Researcher: How does a small helical binder cover a surface where greasy side chains lie among acidic groups and exposed backbone? The target is an acyl-CoA dehydrogenase/oxidase N-terminal domain-containing protein from Pseudomonadota.

Target sequence: MIRDPELINQLVDTISRFVRERLIPNEARLAEEDAVPPEILAEMKEMGLFGLSIPEEYGGLGLTMEEEALVAMEIGKTSPAFRSVFGTNNGIGAQGILIDGTEEQKAKYVPRLATGEILSSFCLTEPDSGSDAASLRTTAVRDGDHYILNGTKRYITNGPEADLFTVMARTDPENKGAGVFLRLLLRAIRPAWCAARRITRWVRKERIPATLF

Starting binder, 73 residues: NVWERAFRDRRSRQSIRWFLQQMYFRLRRDPREFKDDEDVRTDMRRLVEVAAEVFGGDGEDADLVARLLELLA

Structure prediction before any mutation:
Amino acid sequence: MIRDPELINQLVDTISRFVRERLIPNEARLAEEDAVPPEILAEMKEMGLFGLSIPEEYGGLGLTMEEEALVAMEIGKTSPAFRSVFGTNNGIGAQGILIDGTEEQKAKYVPRLATGEILSSFCLTEPDSGSDAASLRTTAVRDGDHYILNGTKRYITNGPEADLFTVMARTDPENKGAGVFLRLLLRAIRPAWCAARRITRWVRKERIPATLF
Amino acid sequence: NVWERAFRDRRSRQSIRWFLQQMYFRLRRDPREFKDDEDVRTDMRRLVEVAAEVFGGDGEDADLVARLLELLA
Repeated sequence: MIRDPELINQLVDTISRFVRERLIPNEARLAEEDAVPPEILAEMKEMGLFGLSIPEEYGGLGLTMEEEALVAMEIGKTSPAFRSVFGTNNGIGAQGILIDGTEEQKAKYVPRLATGEILSSFCLTEPDSGSDAASLRTTAVRDGDHYILNGTKRYITNGPEADLFTVMARTDPENKGAGVFLRLLLRAIRPAWCAARRITRWVRKERIPATLF
Repeated sequence: NVWERAFRDRRSRQSIRWFLQQMYFRLRRDPREFKDDEDVRTDMRRLVEVAAEVFGGDGEDADLVARLLELLA
């Protein structure tokens, strides 16, 4: 459904020019630096790209699926690495909280994800199991009002720049026949987190049910 | 339609995956998404079927396609 044709046409035109004039010319720089240039990142935030599908009540654009598809067509003309940085916020970063988060978690994180004030990352892949969530070896053991994570995740989208992590982990290591998987929201000191192959006590507890398993 | 044109550009595999992930999240948030517009719902099913041909039959992409077809059924 197209709710506001004038708004979406203006947005699509703006994005089309941005792709042609800003993103495509910077694809080589993106590839060499393995990061979106800071000035391009700031422009993406100003355009509302970090909140495309996030509801307006949280400061997003609240686009419908049809409206978002028109945007996706324009973004698809350039490197997917540009889309990945704001797409992770629109995707698992915000949607995981919107689907399964507490009202406190939604109010705390979703508006900041929508503006790009915080960047999210998704931590599923492990050296030994690839992307098979049922074979997860990372554990989360409750310690008071926190969880202690133990395990290794590799090649985390936006890892060096991320402020918030959705981490898939097993909460019941004694259940050998069926795992209990927890989606945890983390905020960590970025340099230490991005360099770590082993996750330990510096992780804050967040209550997100494991619903993707 | 405009959706099928976007999906025929196979160089955009990551954008197709992103779009399907967004469709999945929307349907998880509101299972009635597209319910009142059968033409749109039919178009979404067709797009998922086209994406299945691009991705092949294995892996996480195949799981996403299967879940979407169930939600759109």

Modeller: Every structure and binding outcome here is a prediction, with no measurement behind it. The binder's first two helices make most of the contacts, largely with the target helix running from Met65 to Gly76. Each mutant is compared with the parent, the best design up to that point.

Researcher: Would the R26F mutant bind less well than the starting design?

Modeller: Yes, it is predicted to bind far less well. Arg26, on binder helix 2, forms a salt bridge with the target's Glu68, hydrogen-bonds to the Leu63 backbone and rests against Thr64 and Met65. Phenylalanine can make neither polar interaction, which may be why no reliable pose emerges.

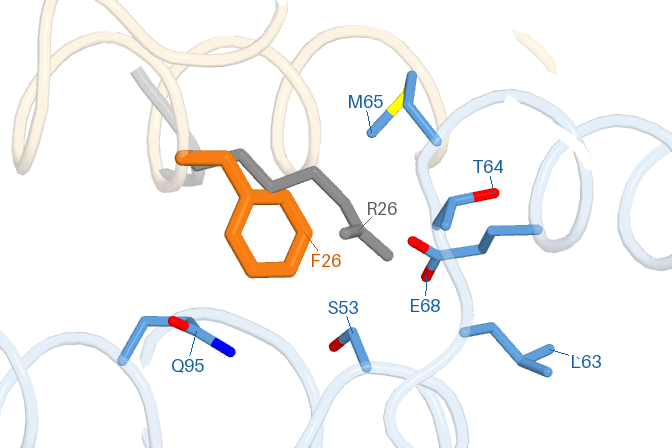
R26F overlaid on the parent's pose near target Leu63, Met65 and Glu68, with the old side chain gray, the new one orange and target residues blue. In every panel, a dashed line is a polar contact in that particular model; only those that persist from model to model count as bonds in the text.

Researcher: What happens to affinity with F25H?

Modeller: Predicted affinity falls sharply. The neighbouring Phe25 lies against the target's Gly91, Ile92 and Gln95, whereas the histidine mutant has no convincing placement. A smaller, more polar ring presumably suits that patch poorly.

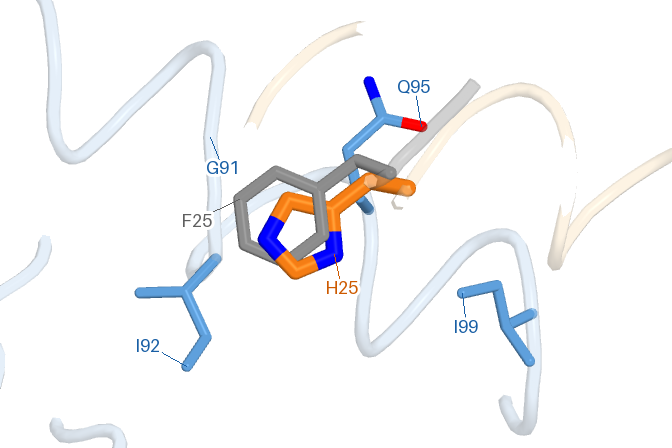
F25H beside target Gly91, Ile92 and Gln95.

Researcher: What is the expected outcome of F19L?

Modeller: Probably much improved binding. Phe19, on helix 2, touches the target's Met65 and Ala69; leucine keeps both and adds Glu68 and Ala72. Its branched shape may fit that helix more closely than a flat ring. Binder Gln22 also gains a hydrogen bond to the target's Asn90 backbone, although Trp18 loses target Phe86 and Asp43 comes near the like-charged target Glu66. F19L carries forward.

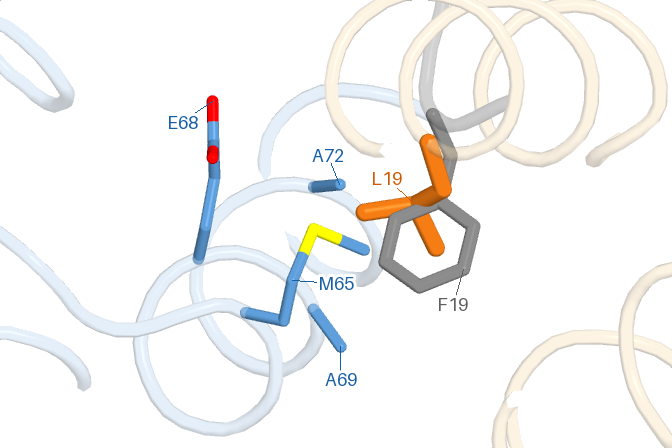
F19L beside target Met65, Glu68, Ala69 and Ala72.

Researcher: Before I order L47I, does it hurt binding?

Modeller: Yes, modelled binding suffers badly. Leu47, on helix 3, only grazes the target's Met65, and isoleucine makes no lasting contact. Binder Leu19 also loses Met65, and Arg29 loses target Leu98. Branching nearer the backbone may disturb the packing that positions helix 2.

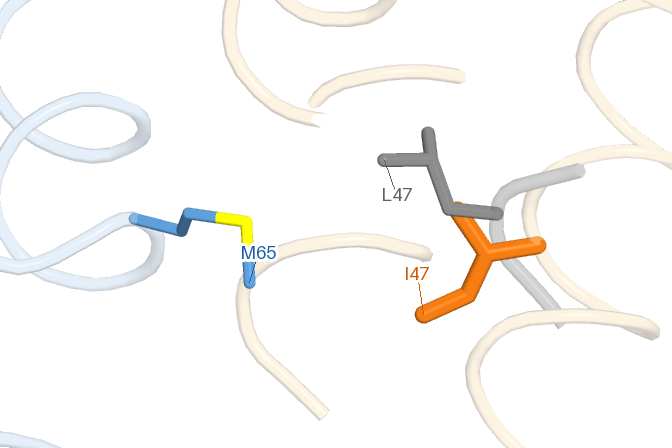
L47I near target Met65.

Researcher: Does A6V enhance binding?

Modeller: Yes, the prediction is stronger binding. Ala6, on helix 1, scarcely reaches the target's Met73, while valine sits against it. The extra nonpolar bulk plausibly fills a gap, and A6V joins the parent.

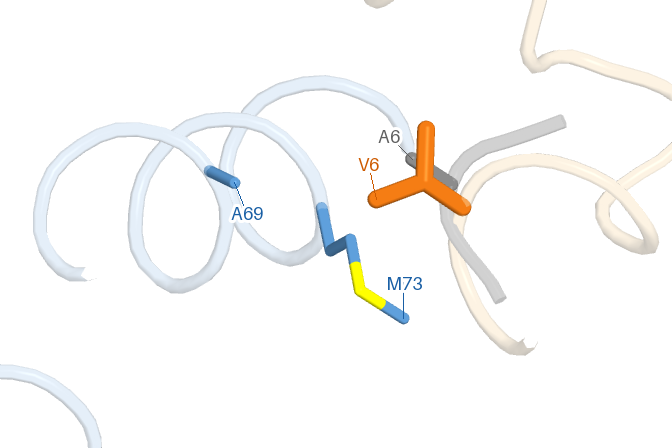
A6V beside target Ala69 and Met73.

Researcher: Does R10T+P31Y reduce affinity?

Modeller: Yes, computed affinity drops steeply. Both are binder loop positions, with no sustained target contact before or after. Binder Arg29 gains a hydrogen bond to the target's Ser53 backbone, but Leu19 loses Met65 and Gln22 loses Asn90. The effect looks indirect, and neither edit can be singled out.

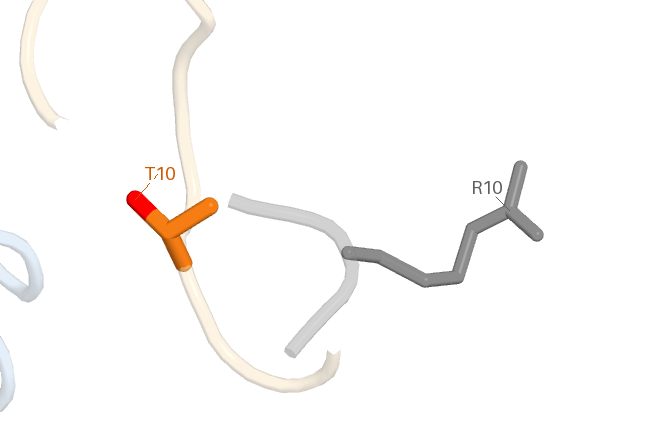
R10T with the old binder overlaid on the new pose, and no target residue close enough to draw.

Researcher: Would Q21E bind less well than the parent?

Modeller: No, it is expected to bind about as well. Gln21, on helix 2, has no steady partner, and glutamate just brushes the target's Arg83. The opposite charges may meet too loosely to matter.

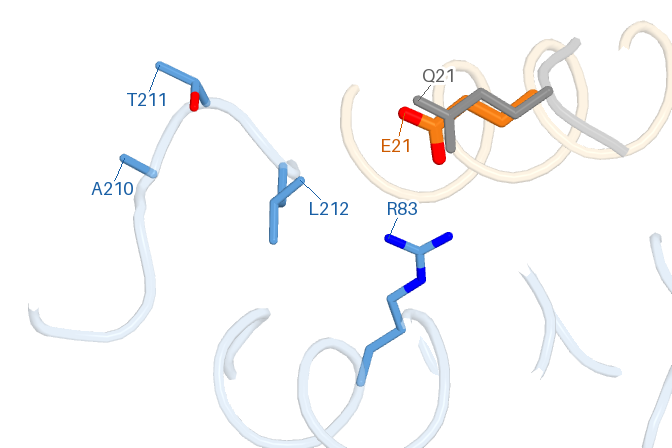
Q21E near target Arg83, Thr211 and Leu212.

Researcher: What does Q14F do to affinity?

Modeller: Predicted affinity holds steady. Gln14, on helix 2, hydrogen-bonds to the target's Arg83 and Gly76 backbone and touches Gly76 and Pro80. Phenylalanine keeps only Pro80. A ring against proline may make up for the lost bonds, but the parent stands.

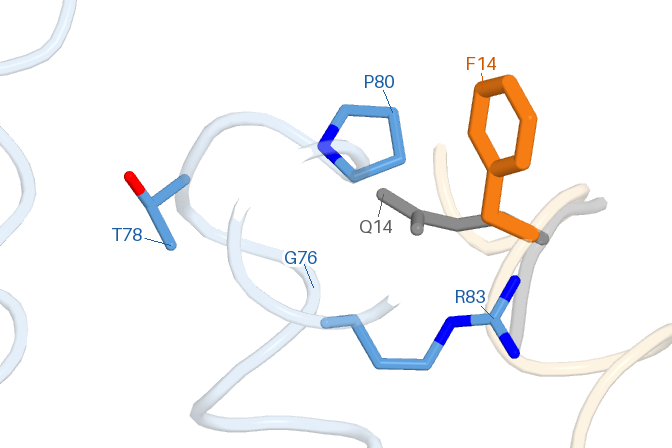
Q14F beside target Gly76, Pro80 and Arg83.

Researcher: What should I expect from M23L?

Modeller: Probably unchanged binding. Either side chain on helix 2 meets the target's Met65, so similar nonpolar bulk seems sufficient. The binder's Phe34 loses Met65 at no evident cost.

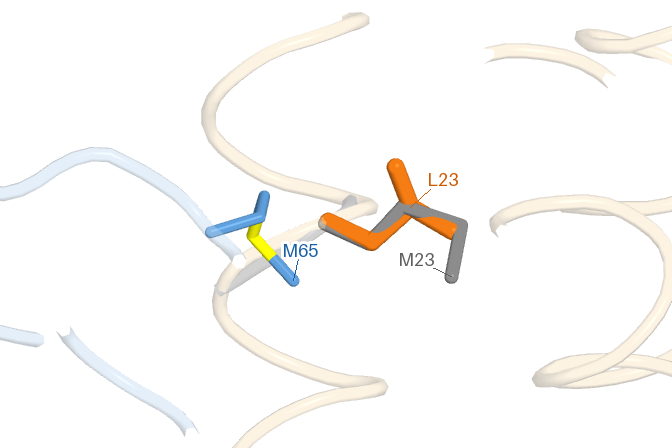
M23L beside target Met65.

Researcher: Would Q14F+M44Y hurt binding if I ordered it?

Modeller: Yes, binding is predicted to weaken. Phe14 again keeps only the target's Pro80. On helix 3, Tyr44 contacts target Met65 as Met44 does, while binder Phe34 loses that contact. Since Q14F alone is neutral, suspicion falls on the tyrosine, perhaps through crowding. The Phe34 loss is no explanation by itself, because M23L shares it.

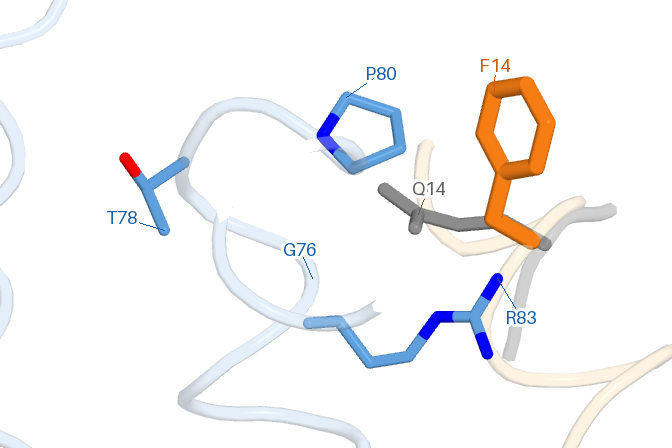
The Q14F edit of Q14F+M44Y, beside target Gly76, Pro80 and Arg83.

Researcher: Does L19K enhance binding?

Modeller: No, it greatly reduces predicted binding. Leu19 covers the target's Met65, Ala69 and Ala72, and with lysine there is no dependable pose. Burying a charge against those nonpolar groups is probably costly, even with glutamates nearby.

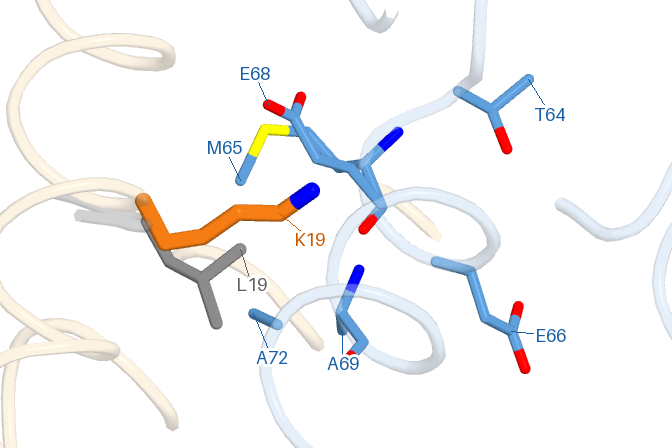
L19K overlaid on the parent's pose near target Met65, Glu68, Ala69 and Ala72.

Researcher: Does R5E+R26N lower affinity?

Modeller: Yes, expected affinity decreases greatly. In the parent, Arg5 on helix 1 leans on the target's Met73, and Arg26 holds Glu68 and Leu63. The mutant cannot be placed with confidence. Asparagine is short and uncharged, so losing the salt bridge is a plausible cause, though R5E may contribute.

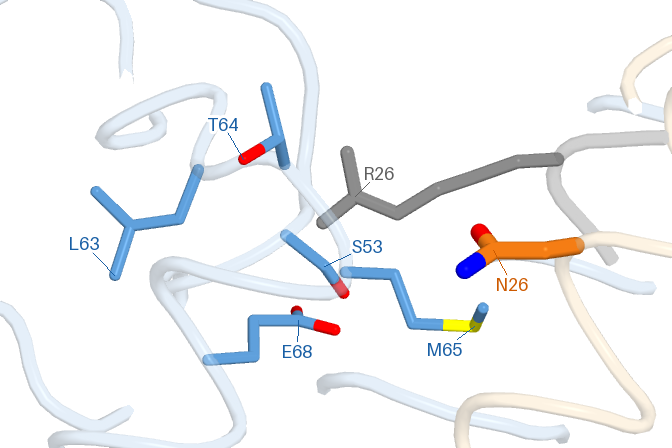
The R26N edit of R5E+R26N, near target Leu63, Met65 and Glu68.

Researcher: Would F25N+R26Y bind less well than the parent?

Modeller: Yes, far less well in the prediction, with no trustworthy pose. The binder gives up both the ring against the target's Ile92 and the charge against Glu68. Each position is sensitive to other single edits, so I cannot divide the blame.

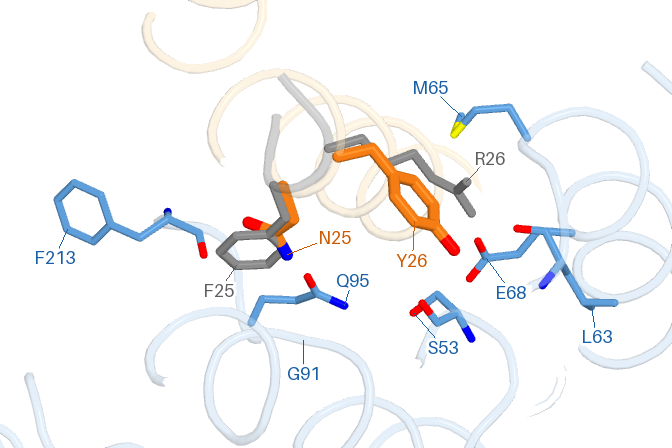
F25N+R26Y overlaid on the parent's pose near target Leu63, Glu68, Gly91 and Gln95.

Researcher: What happens to affinity when S12N is introduced?

Modeller: Modelled affinity stays level. Ser12, in the loop before helix 2, has no stable target contact. Asparagine reaches the target's Gly76 and hydrogen-bonds to its backbone, but binder Gln22 loses its bond to Asn90. The changes may cancel, and the parent keeps serine.

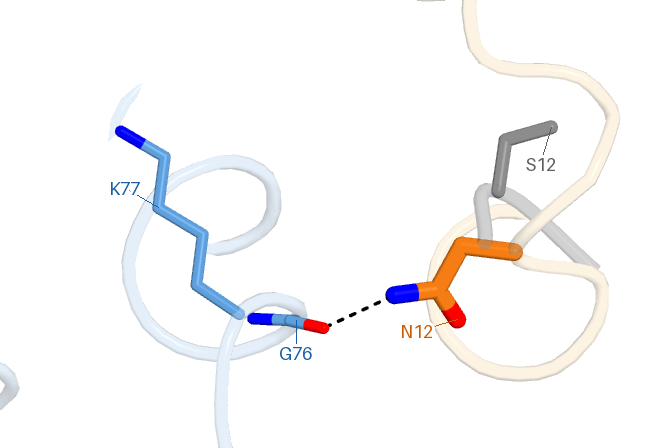
S12N beside target Gly76 and Lys77.

Researcher: What is the expected outcome of L19N?

Modeller: Probably much diminished binding. Of leucine's target partners, asparagine retains Ala69 and gives up Met65 and Ala72. Binder Trp18 regains Phe86, but Gln22 loses Asn90 and Arg29 loses Leu98. Taken with phenylalanine and lysine, this suggests the position needs both nonpolar character and a suitable shape.

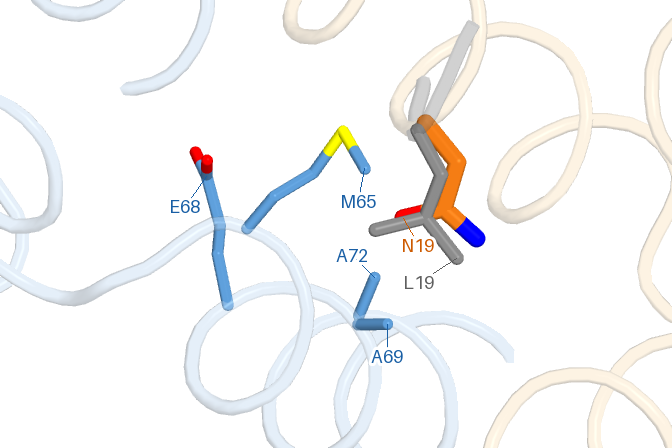
L19N beside target Met65, Ala69 and Ala72.

Researcher: Before Y24F goes on the order sheet, does it hurt?

Modeller: No, it is essentially neutral in the prediction. Neither ring at this helix 2 position engages the target steadily, so the hydroxyl appears dispensable.

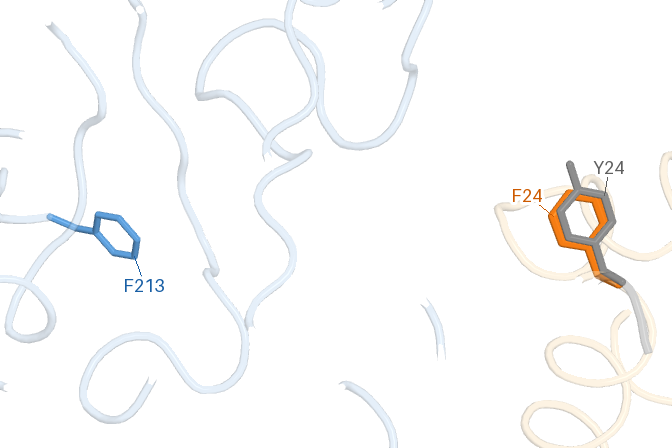
Y24F near target Phe213.

Researcher: Does S12N+S15V enhance binding?

Modeller: Yes, it enhances predicted binding. Asn12 again bonds to the target's Gly76 backbone. On helix 2, Val15 gives up serine's hydrogen bond to the target's Ala72 backbone but stays against that residue. Binder Val2 picks up Ala69, and Trp18 recovers Phe86. S12N alone is neutral, so valine's nonpolar surface probably matters, possibly in concert with the asparagine. Both edits carry forward.

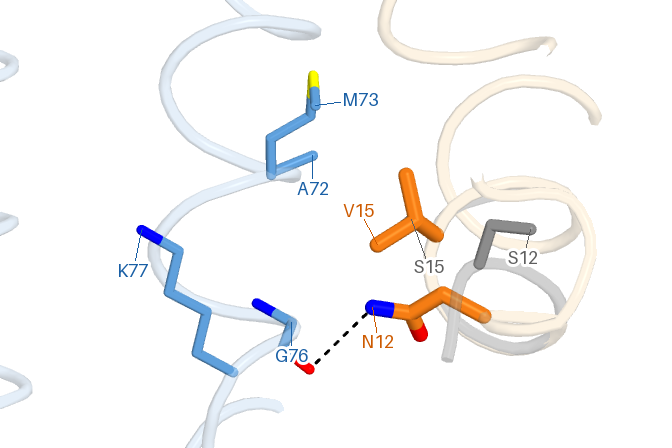
S12N+S15V beside target Ala72, Met73, Gly76 and Lys77.

Researcher: Does Q14F reduce affinity in this new parent?

Modeller: No, computed affinity seems steady. Here Gln14 touches the target's Gly76 and Pro80 and hydrogen-bonds to the Thr78 backbone. Phenylalanine trades that bond for contact with Arg83, apparently an even exchange, so glutamine stays.

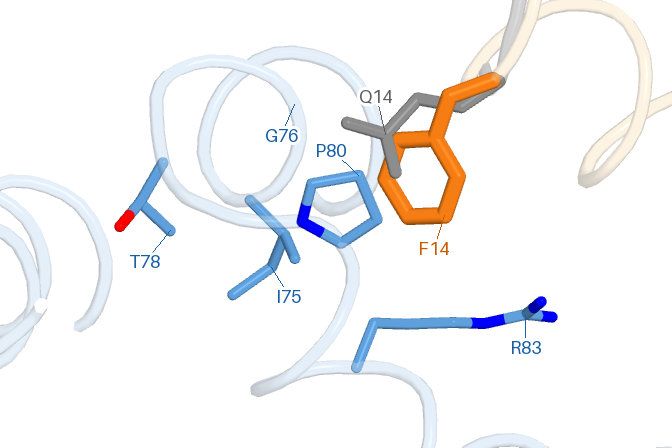
Q14F beside target Gly76, Thr78, Pro80 and Arg83.

Researcher: Which design is best overall?

Modeller: The one carrying A6V+S12N+S15V+F19L, which has a confidently modelled interface and is predicted to bind far better than the start.

Final binder: NVWERVFRDRRNRQVIRWLLQQMYFRLRRDPREFKDDEDVRTDMRRLVEVAAEVFGGDGEDADLVARLLELLA

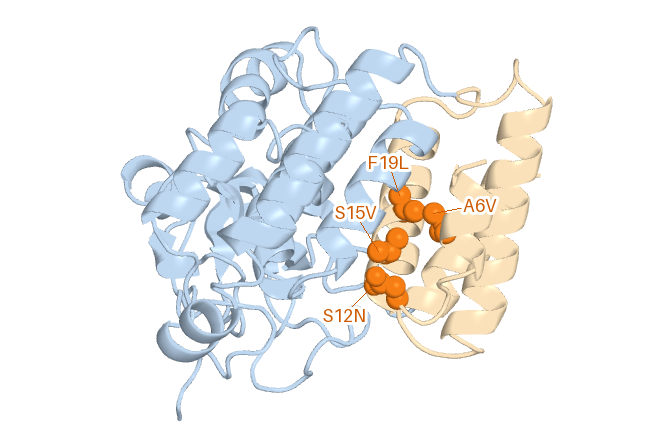
The final complex, with the target pale blue, the binder pale orange and side chains that differ from the start shown as orange spheres.

Researcher: What does this target want from a binder?

Modeller: The predictions favor compact nonpolar side chains along the target's central contact helix: leucine at binder position 19 over Met65, Ala69 and Ala72, valine at 6 against Met73, and valine at 15 against Ala72, accompanied by Asn12. They also favor keeping Phe25 against the target's Gly91 and Ile92, and Arg26 for Glu68 and the Leu63 backbone. Binder Trp3, Trp18 and Gln22 make further contacts, though no mutant tests them.

Binder positions 14, 21, 23 and 24 tolerate the replacements tried, without predicted gain. The predictions argue against polar or charged residues at 19, polar ones at 25, and removing the arginine at 26. They also counsel care away from the main contacts, where isoleucine at 47, the paired loop edits at 10 and 31, and probably tyrosine at 44 all weaken modelled binding.